# Editing an antibody against a DUF2442 protein

The starting design is an antibody Fv modelled against a DUF2442 domain-containing protein from Bacteroidota, with its third heavy-chain loop lying against the target's C-terminal strand and helix.

Target: MEIEVKKVWFADDHIFIQTVSGEERSHPLKWFPKLLNASIDERESYELSPFGIHWEKLDEDLSFEGFFS

Starting design: VH: EVQLVQSGAEVKKPGSSVKVSCKASGGTFKKDKFSWVRQAPGQGLEWMGGIIPILGRANYAQKFQGRVTITADESTSTAYMELSSLRSEDTAVYYCARSAIFRIGKNGSGVSWGQGTLVTVSS VL: NFMLTQPHSVSESPGKTVTISCTRSSGSIGSLGVYWYQQRPGSAPTTVIYRGTNRPSGVPDRFSGSIDSSSNSASLTISGLKTEDEADYYCQSTDSGGRYSVFGGGTKLTVL

Backbone model:
């Protein structure tokens, strides 16, 4: 499976990703206090790379590898 | 930086078990992946298995399934690998290795390795 | 399960460039799961490339990693070879579910 993320969203105190193949994975936000305590605008201000999700203003980065491990 | 310090060398008889420890300092331990890799004399690196403590899940190479148990103790920041039913071909240096699986670090995001533990199996 | 195949040995002169290949037998070679390690005799391995193309702090930029989807392989390229680069090099990849990992057989690099 090649990991190509299509969608990122927040629900039920979790962060979710969905791959282009439709697979969904999530983490509890309590694992990442900077995201847990961020505003909606801050959470949605991210950039995607081949390696993960990057919130420059929050100084937080989540790996795609972590979602699929 | 994350440092990994392993327990000392051991000499074991065939049929017995060995349990090697790997104490981590630095990092977040429970969110890290700890892998065990061995290297027989003159041979290459062989992945045995790994654990991500916060998930409580260990995974093992098929070759070692049933003989290896990998655990983690969050209170002491120590990962363990136990290999049972030892035989002479299990003589090897056993390494623990740590990676930051969930977060992408800008610096120092590579795999950290312990110093290795020589296990000699002889009668 | 899958295998990673590396050349047994490579050699090249100081100042030149060498490329070490790592070909995956089944399933896609993934940039997220490909790692490269250097091991000098008597020492623990050290990481020179993680997640396909990234260098840990302290690893010179003359070390680079790449992925070739068409040949289902990863490569470690070392430019400006130095005698201190003489070592064994291993690639490592994980399965798509992140559950198990495999090392290549290793490549002995000789710097002549």
């Amino acid at each position: 499976m090649e990991i190509e993320v299509k969608k990122v969203w927040f629900a039920d105190d979790h962060i979710f990703i969905q791959t282009v193949s439709g697979e969904e994975r999530s983490h509890p936000l309590k694992w990442f206090p900077k995201l847990l305590n961020a505003s909606i605008d801050e959470r949605e201000s991210y950039e995607l790379s081949p390696f993960g999700i990057h919130w420059e203003k929050l100084d937080e980065d989540l790996s795609f590898e972590g979602f699929f491990s | 930086e994350v440092q990994l310090v392993q327990s000392g060398a051991e000499v074991k008889k065939p049929g017995s078990s060995v349990k090697v420890s790997c104490k981590a300092s630095g990092g977040t331990f429970k969110k890290d992946k700890f892998s065990w890799v061995r290297q027989a004399p003159g041979q290459g690196l062989e992945w045995m298995g790994g654990i991500i403590p916060i998930l409580g899940r260990a995974n093992y190479a098929q070759k070692f399934q049933g003989r290896v148990t990998i655990t983690a103790d969050e209170s002491t920041s120590t990962a363990y690998m136990e290999l049972s039913s030892l035989r002479s071909e299990d003589t090897a240096v056993y390494y623990c290795a740590r990676s930051a699986i969930f977060r992408i670090g800008k610096n120092g995001s590579g795999v950290s390795w312990g110093q290795g533990t020589l296990v000699t199996v002889s009668s | 399960n899958f295998m990673l195949t590396q050349p047994h040995s490579v050699s090249e002169s100081p100042g030149k460039t060498v490329t070490i290949s790592c070909t995956r037998s089944s399933g896609s070679i993934g940039s997220l799961g490909v790692y490269w390690y250097q091991q000098r005799p008597g020492s623990a391995p050290t990481t020179v490339i993680y997640r396909g193309t990234n260098r840990p702090s302290g690893v010179p930029d003359r070390f680079s990693g790449s992925i070739d989807s068409s040949s289902n392989s990863a490569s470690l390229t070392i430019s400006g070879l130095k005698t201190e680069d003489e070592a064994d090099y291993y690639c490592q990849s994980t399965d798509s579910g992140g559950r198990y990992s495999v090392f290549g057989g290793g490549t002995k690099l000789t710097v002549l």

Numbering is sequential along each chain and follows no antibody scheme. In CDR-H3, heavy-chain I101 and F102 hydrogen-bond to target S63, heavy-chain R103 pairs with target E60, and heavy-chain I104 rests on target F51 and S63. Heavy-chain K31, I54 and L55 gather around target W31, while the light chain reaches target M1, E2 and F51.

All structures and effects on binding described here come from computation, with no experiment behind them. Each variant is compared with its parent, the best design up to that point.

## 1. What does light-chain Y35N + G98Q do?

Light-chain Y35 has no steady contact, and light-chain G98 grazes target S69. Predicted affinity is about unchanged, so the parent stays. The asparagine finds no partner and the glutamine only brushes target E65 and S69, apparently adding little.

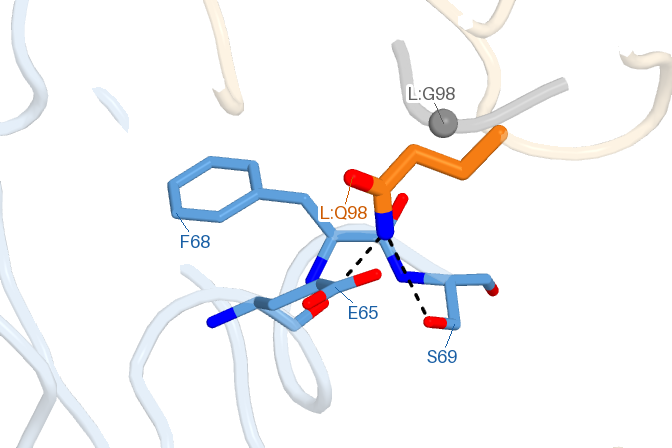
Light-chain G98Q is shown near target E65, F68 and S69, with the old residue gray, the new one orange and the target's residues blue. Only one of the repeated predictions is pictured each time, with dashes for its possible hydrogen bonds; the description keeps to bonds found in a majority of the models.

## 2. How does heavy-chain I54M + R57T fare?

In CDR-H2, the isoleucine lies against target W31 and the arginine hydrogen-bonds to the backbone of target S69. The variant scores below the parent and is dropped. It cannot be placed reliably, so its contacts are unknown, though threonine may be too short for arginine's bond.

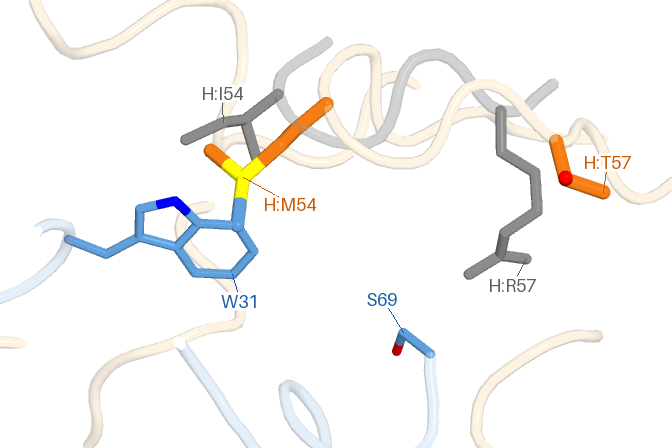
Heavy-chain I54M + R57T is shown with target W31 and S69.

## 3. What comes of light-chain S28K?

This CDR-L1 serine sits against target E2. The modelled interaction hardly changes, and the edit is not kept. Despite its opposite charge, the lysine only skims that glutamate. Heavy-chain I104 gains contact with target D61 and heavy-chain K106 pairs with target D59, to no net benefit.

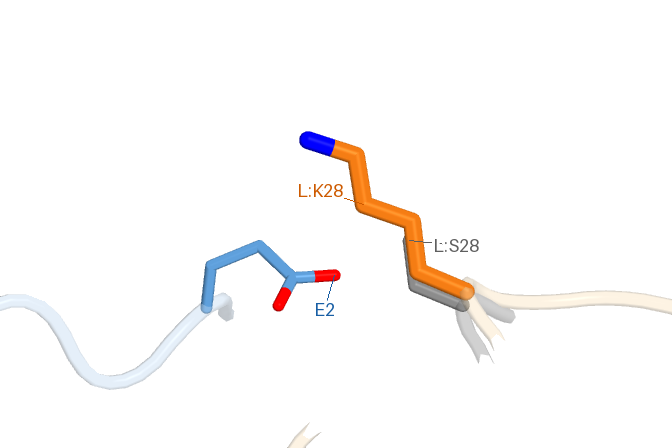
Light-chain S28K appears beside target E2, with the old binder laid onto the new pose.

## 4. What happens with heavy-chain I54V?

The isoleucine against target W31 is shortened by one carbon. This is predicted to diminish binding, so the parent stays. No dependable pose emerges, but the single edit suggests that isoleucine's reach toward the tryptophan ring matters.

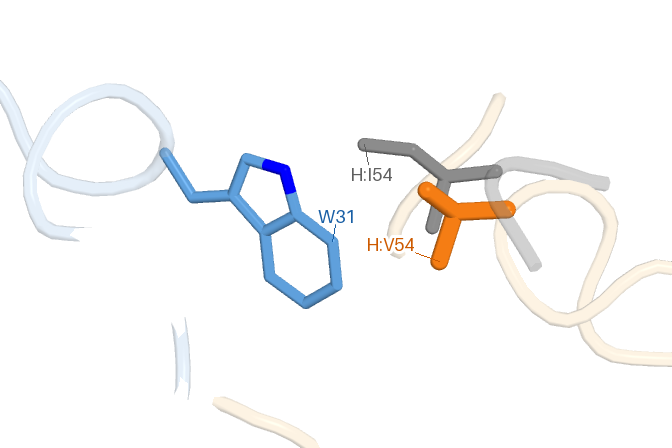
Heavy-chain I54V is shown beside target W31.

## 5. What do heavy-chain N107S + light-chain T53I do?

Neither original residue, in CDR-H3 and CDR-L2 respectively, has a steady contact. Predicted affinity rises sharply, and the variant becomes the parent.

Light-chain I53 now lies against target F51, a good nonpolar match. Heavy-chain S107 has no steady partner, but heavy-chain I104 gains packing and a backbone hydrogen bond with target D61, and heavy-chain R103 no longer sits near the like charge of target K34. Better packing and less repulsion probably help, though neither edit can be credited alone.

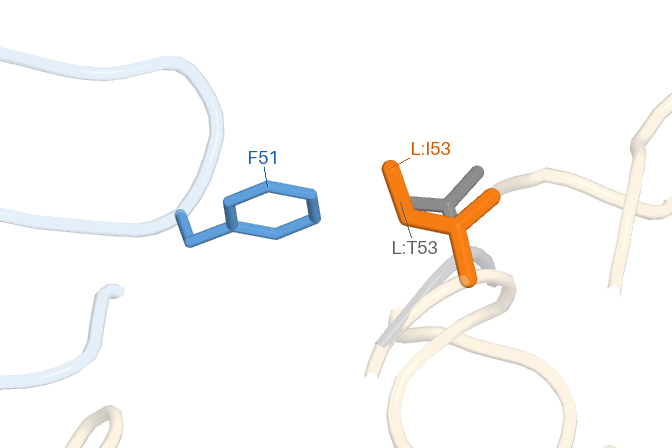
Light-chain T53I is shown beside target F51.

## 6. How does light-chain G98F fare?

This CDR-L3 glycine grazes target F68 and S69. The edit is predicted to destabilize the complex greatly and is set aside.

The ring packs against target I3, E65, F68 and S69, but other contacts vanish: light-chain Y35's hydrogen bond to target E65, light-chain I53's packing on target F51 and heavy-chain I104's on target D61. Heavy-chain R103 also nears target K34 again. In this parent, fitting the ring seems to unsettle the wider interface.

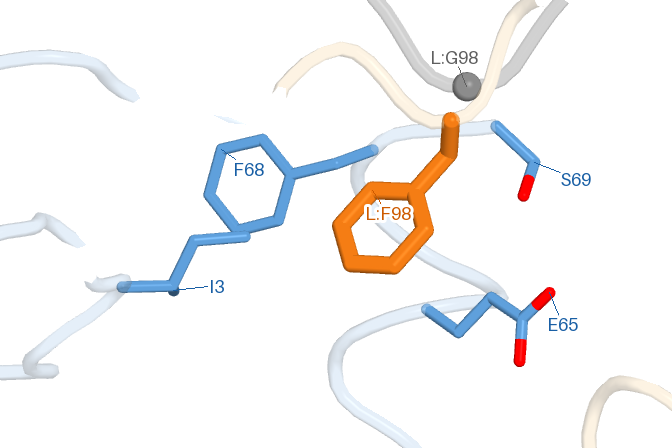
Light-chain G98F is shown among target I3, E65, F68 and S69.

## 7. What follows from heavy-chain R57H + G105R + light-chain Y35E?

The original arginine hydrogen-bonds to the backbone of target S69, the glycine brushes target D61, and the tyrosine hydrogen-bonds to target E65. The variant scores far below the parent and is discarded. Its placement is uncertain. A glutamate facing target E65 could be repelled, but any of the edits may contribute.

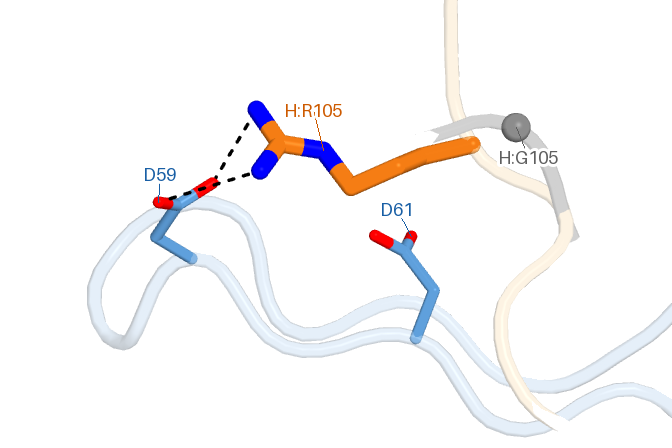
Heavy-chain G105R is shown with target D59 and D61.

## 8. What does light-chain G97N do?

This glycine lightly touches target F68. Predicted affinity stays about level, and the parent remains. The asparagine merely grazes target F68 and S69, probably too lightly to matter.

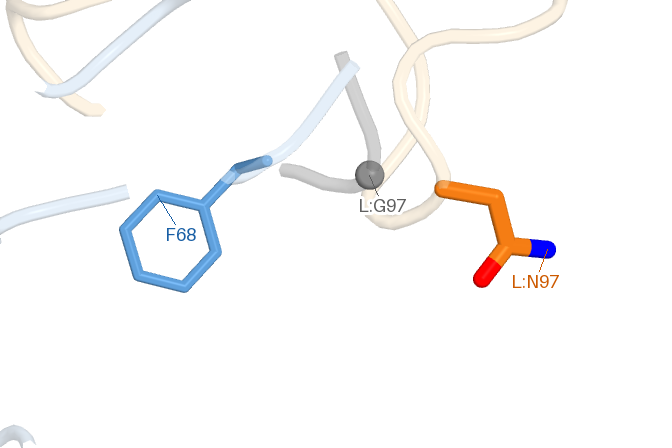
Light-chain G97N is shown beside target F68.

## 9. What happens with heavy-chain S99L + light-chain T94S + G98F?

The serine and threonine being replaced have no steady contacts, and the glycine skims target F68 and S69. The modelled interaction gets much stronger, and all three edits are carried forward.

Light-chain F98 packs against target I3, E65 and F68, heavy-chain L99 just reaches target E65, and light-chain S94 has no steady partner. Since the phenylalanine alone scores far below the same parent, one or both companions presumably help accommodate it. Their target contacts do not show how.

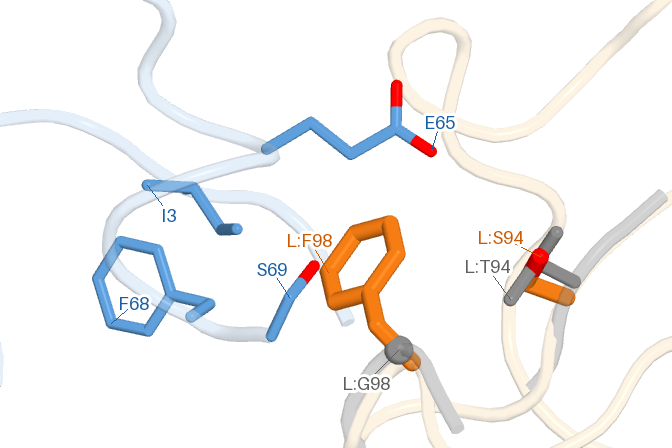
Light-chain G98F + T94S is shown with target I3, E65, F68 and S69.

## 10. How does light-chain G97N fare in this parent?

The glycine still only grazes target F68. The variant scores about level with the parent and is not kept. The asparagine now hydrogen-bonds to target R25, perhaps gaining no more than it gives up in bonds to water.

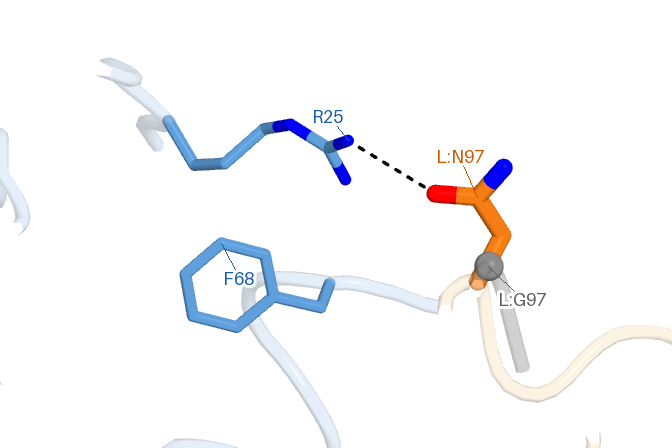
Light-chain G97N is shown with target R25 and F68.

## 11. What comes of heavy-chain K31W + I52W + G105N?

The lysine packs against target W31 and hydrogen-bonds to its backbone, the isoleucine brushes target S69, and the glycine's backbone bonds to target D61. Predicted affinity falls steeply, so the parent stays. The model settles on no trustworthy arrangement. Two tryptophans may crowd the interface, but the edits cannot be separated.

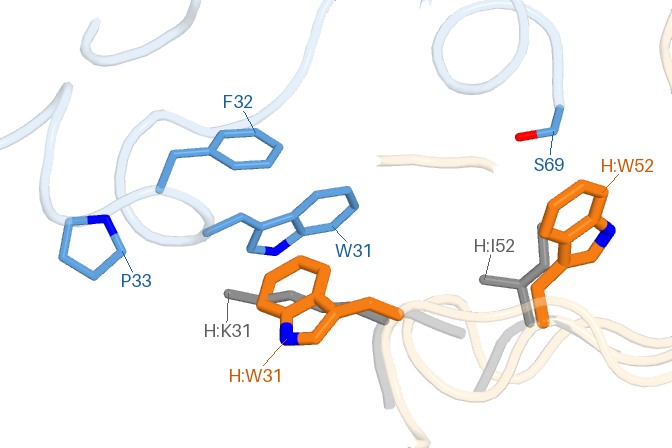
Heavy-chain K31W + I52W is shown with target W31, F32, P33 and S69.

## 12. What do heavy-chain I101A + G105K + light-chain L32A do?

The isoleucine lies on target E65, with backbone hydrogen bonds to target S63 and G66. The glycine bonds to target D61, and the leucine meets target I3 and F51. The modelled interaction gets weaker, and the variant is dropped.

Heavy-chain A101 retains only the bond to target S63, and light-chain A32 scarcely reaches target F51. Heavy-chain K105 keeps the bond to target D61 and adds packing there. Lost nonpolar contact probably outweighs the gains, which include a salt bridge from heavy-chain K33 to target E65.

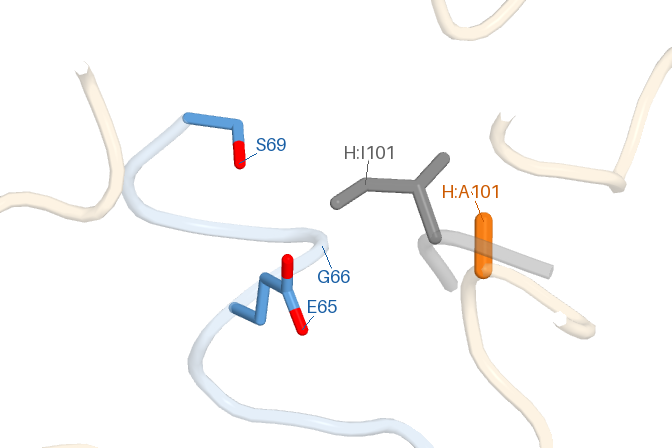
Heavy-chain I101A is shown with target E65, G66 and S69.

## 13. What follows from heavy-chain D32N + I104L + light-chain F98G?

The aspartate has no steady contact, the isoleucine nestles among target F51, G52, H54, D61, L62 and S63, and the phenylalanine covers target I3, E65 and F68. The edits are predicted to diminish binding greatly and are discarded.

The asparagine finds no partner, the leucine loses target H54, L62 and S63, and the glycine only skims target F68 and S69. Light-chain L32 and I53 also come away from target F51. Both the altered branching and the missing ring are plausible causes.

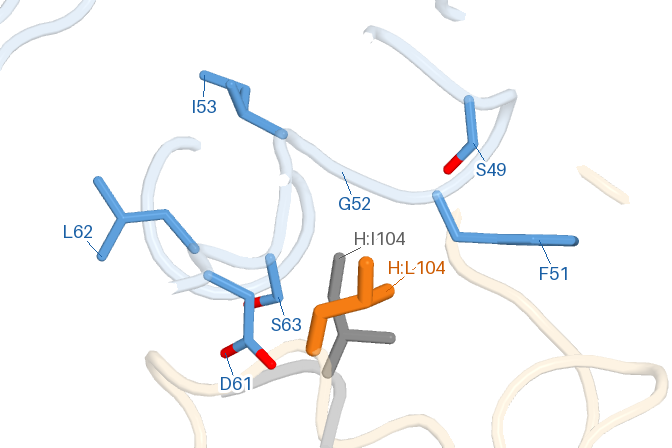
Heavy-chain I104L is shown among target S49, F51, G52, I53, D61, L62 and S63.

## 14. What happens with heavy-chain L55F?

This CDR-H2 leucine rests on target W31. The edit is predicted to stabilize the complex and joins the parent.

The phenylalanine spans target H27, W31 and S69, and its broad ring likely suits this aromatic patch. Elsewhere, heavy-chain K33 pairs with target E65 and heavy-chain R103 bonds to the backbone of target D59, while some other CDR-H3 contacts lapse.

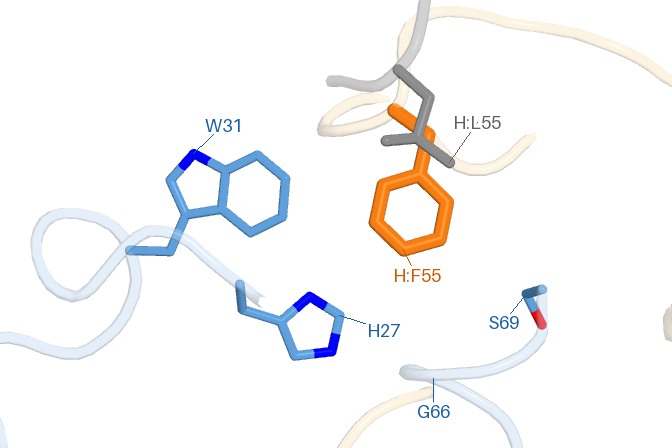
Heavy-chain L55F is shown with target H27, W31, G66 and S69.

## 15. How does heavy-chain I54M + light-chain R51M fare?

The isoleucine touches target W31, while the arginine lies on target F51 and forms a salt bridge with target E65. Predicted affinity falls sharply, and the parent stays.

The methionines still meet those rings, but the salt bridge is gone. Heavy-chain I104 also loses its bond to target D61, and light-chain F98 leaves target M1 and S69. Either the lost charge or methionine's more flexible, unbranched shape could contribute.

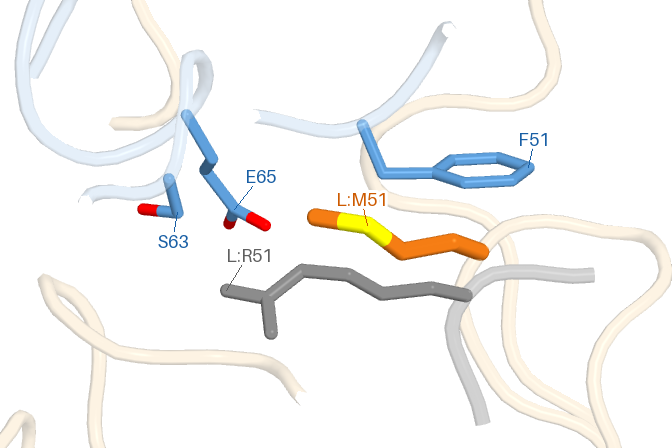
Light-chain R51M is shown with target F51, S63 and E65.

## 16. What does light-chain R51H do?

The same arginine, touching target F51 and E65, now changes alone. The modelled interaction is about as strong as before, and the edit is not kept.

Histidine stays on target F51, and light-chain G30 gains a backbone bond to target M1. Target E65 loses its salt bridges to both the arginine and heavy-chain K33, so a lost bridge alone probably does not explain the previous variant.

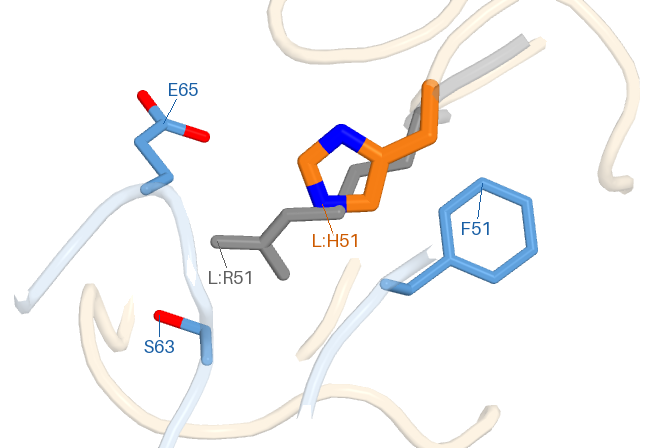
Light-chain R51H is shown with target F51, S63 and E65.

## 17. What comes of light-chain S31F?

This serine brushes target M1, E2 and F51. Predicted affinity barely moves, so the parent remains. The ring settles against target P50 and F51, and light-chain N54 also meets target F51. The contacts do not explain why this extra packing brings no gain.

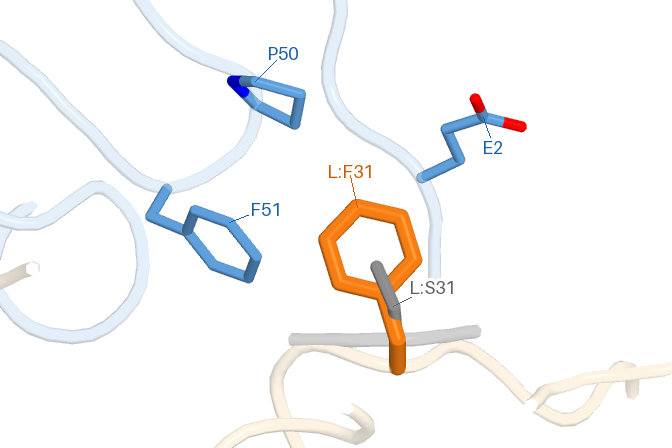
Light-chain S31F is shown with target E2, P50 and F51.

## What does this target want from a binder?

The best design is variant 14, which scores far above the start and has a confidently predicted interface. It carries heavy-chain L55F + S99L + N107S and light-chain T53I + T94S + G98F.

Final design: VH: EVQLVQSGAEVKKPGSSVKVSCKASGGTFKKDKFSWVRQAPGQGLEWMGGIIPIFGRANYAQKFQGRVTITADESTSTAYMELSSLRSEDTAVYYCARLAIFRIGKSGSGVSWGQGTLVTVSS VL: NFMLTQPHSVSESPGKTVTISCTRSSGSIGSLGVYWYQQRPGSAPTTVIYRGINRPSGVPDRFSGSIDSSSNSASLTISGLKTEDEADYYCQSSDSGFRYSVFGGGTKLTVL

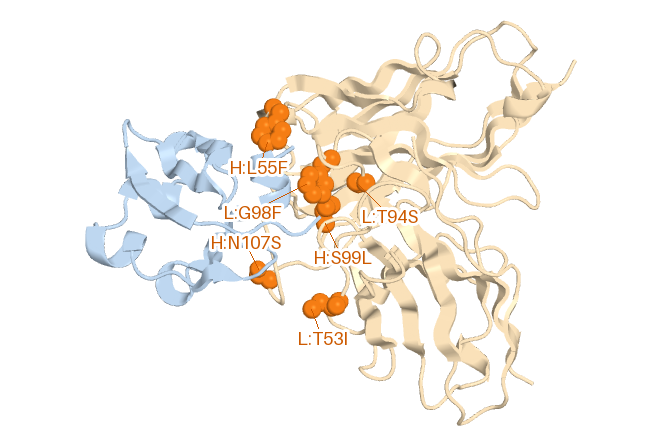
The whole final complex is shown with the target pale blue, the binder pale orange and the side chains that differ from the start as orange spheres.

The predictions favor a CDR-H3 whose backbone hydrogen-bonds to target D61 and S63, with nonpolar bulk at heavy-chain I101, F102 and I104. The positive charge of heavy-chain R103 matches the acidic run of target D59, E60 and D61.

Around that core, they favor covering the target's aromatic rings. Target W31 takes heavy-chain K31, I54 and F55, and target F51 takes light-chain L32, I53 and arginine or histidine at light-chain 51. Target F68 takes light-chain F98, which is favored only with its companion edits. Hydrogen bonds from heavy-chain R57 to target S69 and light-chain Y35 to target E65 complete the interface.

The predictions disfavor shortening heavy-chain I54. Less certainly, since the edits come in groups, they argue against methionine there, trimming or reshaping the nonpolar core, tryptophans at heavy-chain 31 and 52, and an acid facing target E65. Extra contacts at the rim bring little predicted gain, and added bulk is favored only where the rest of the interface largely holds.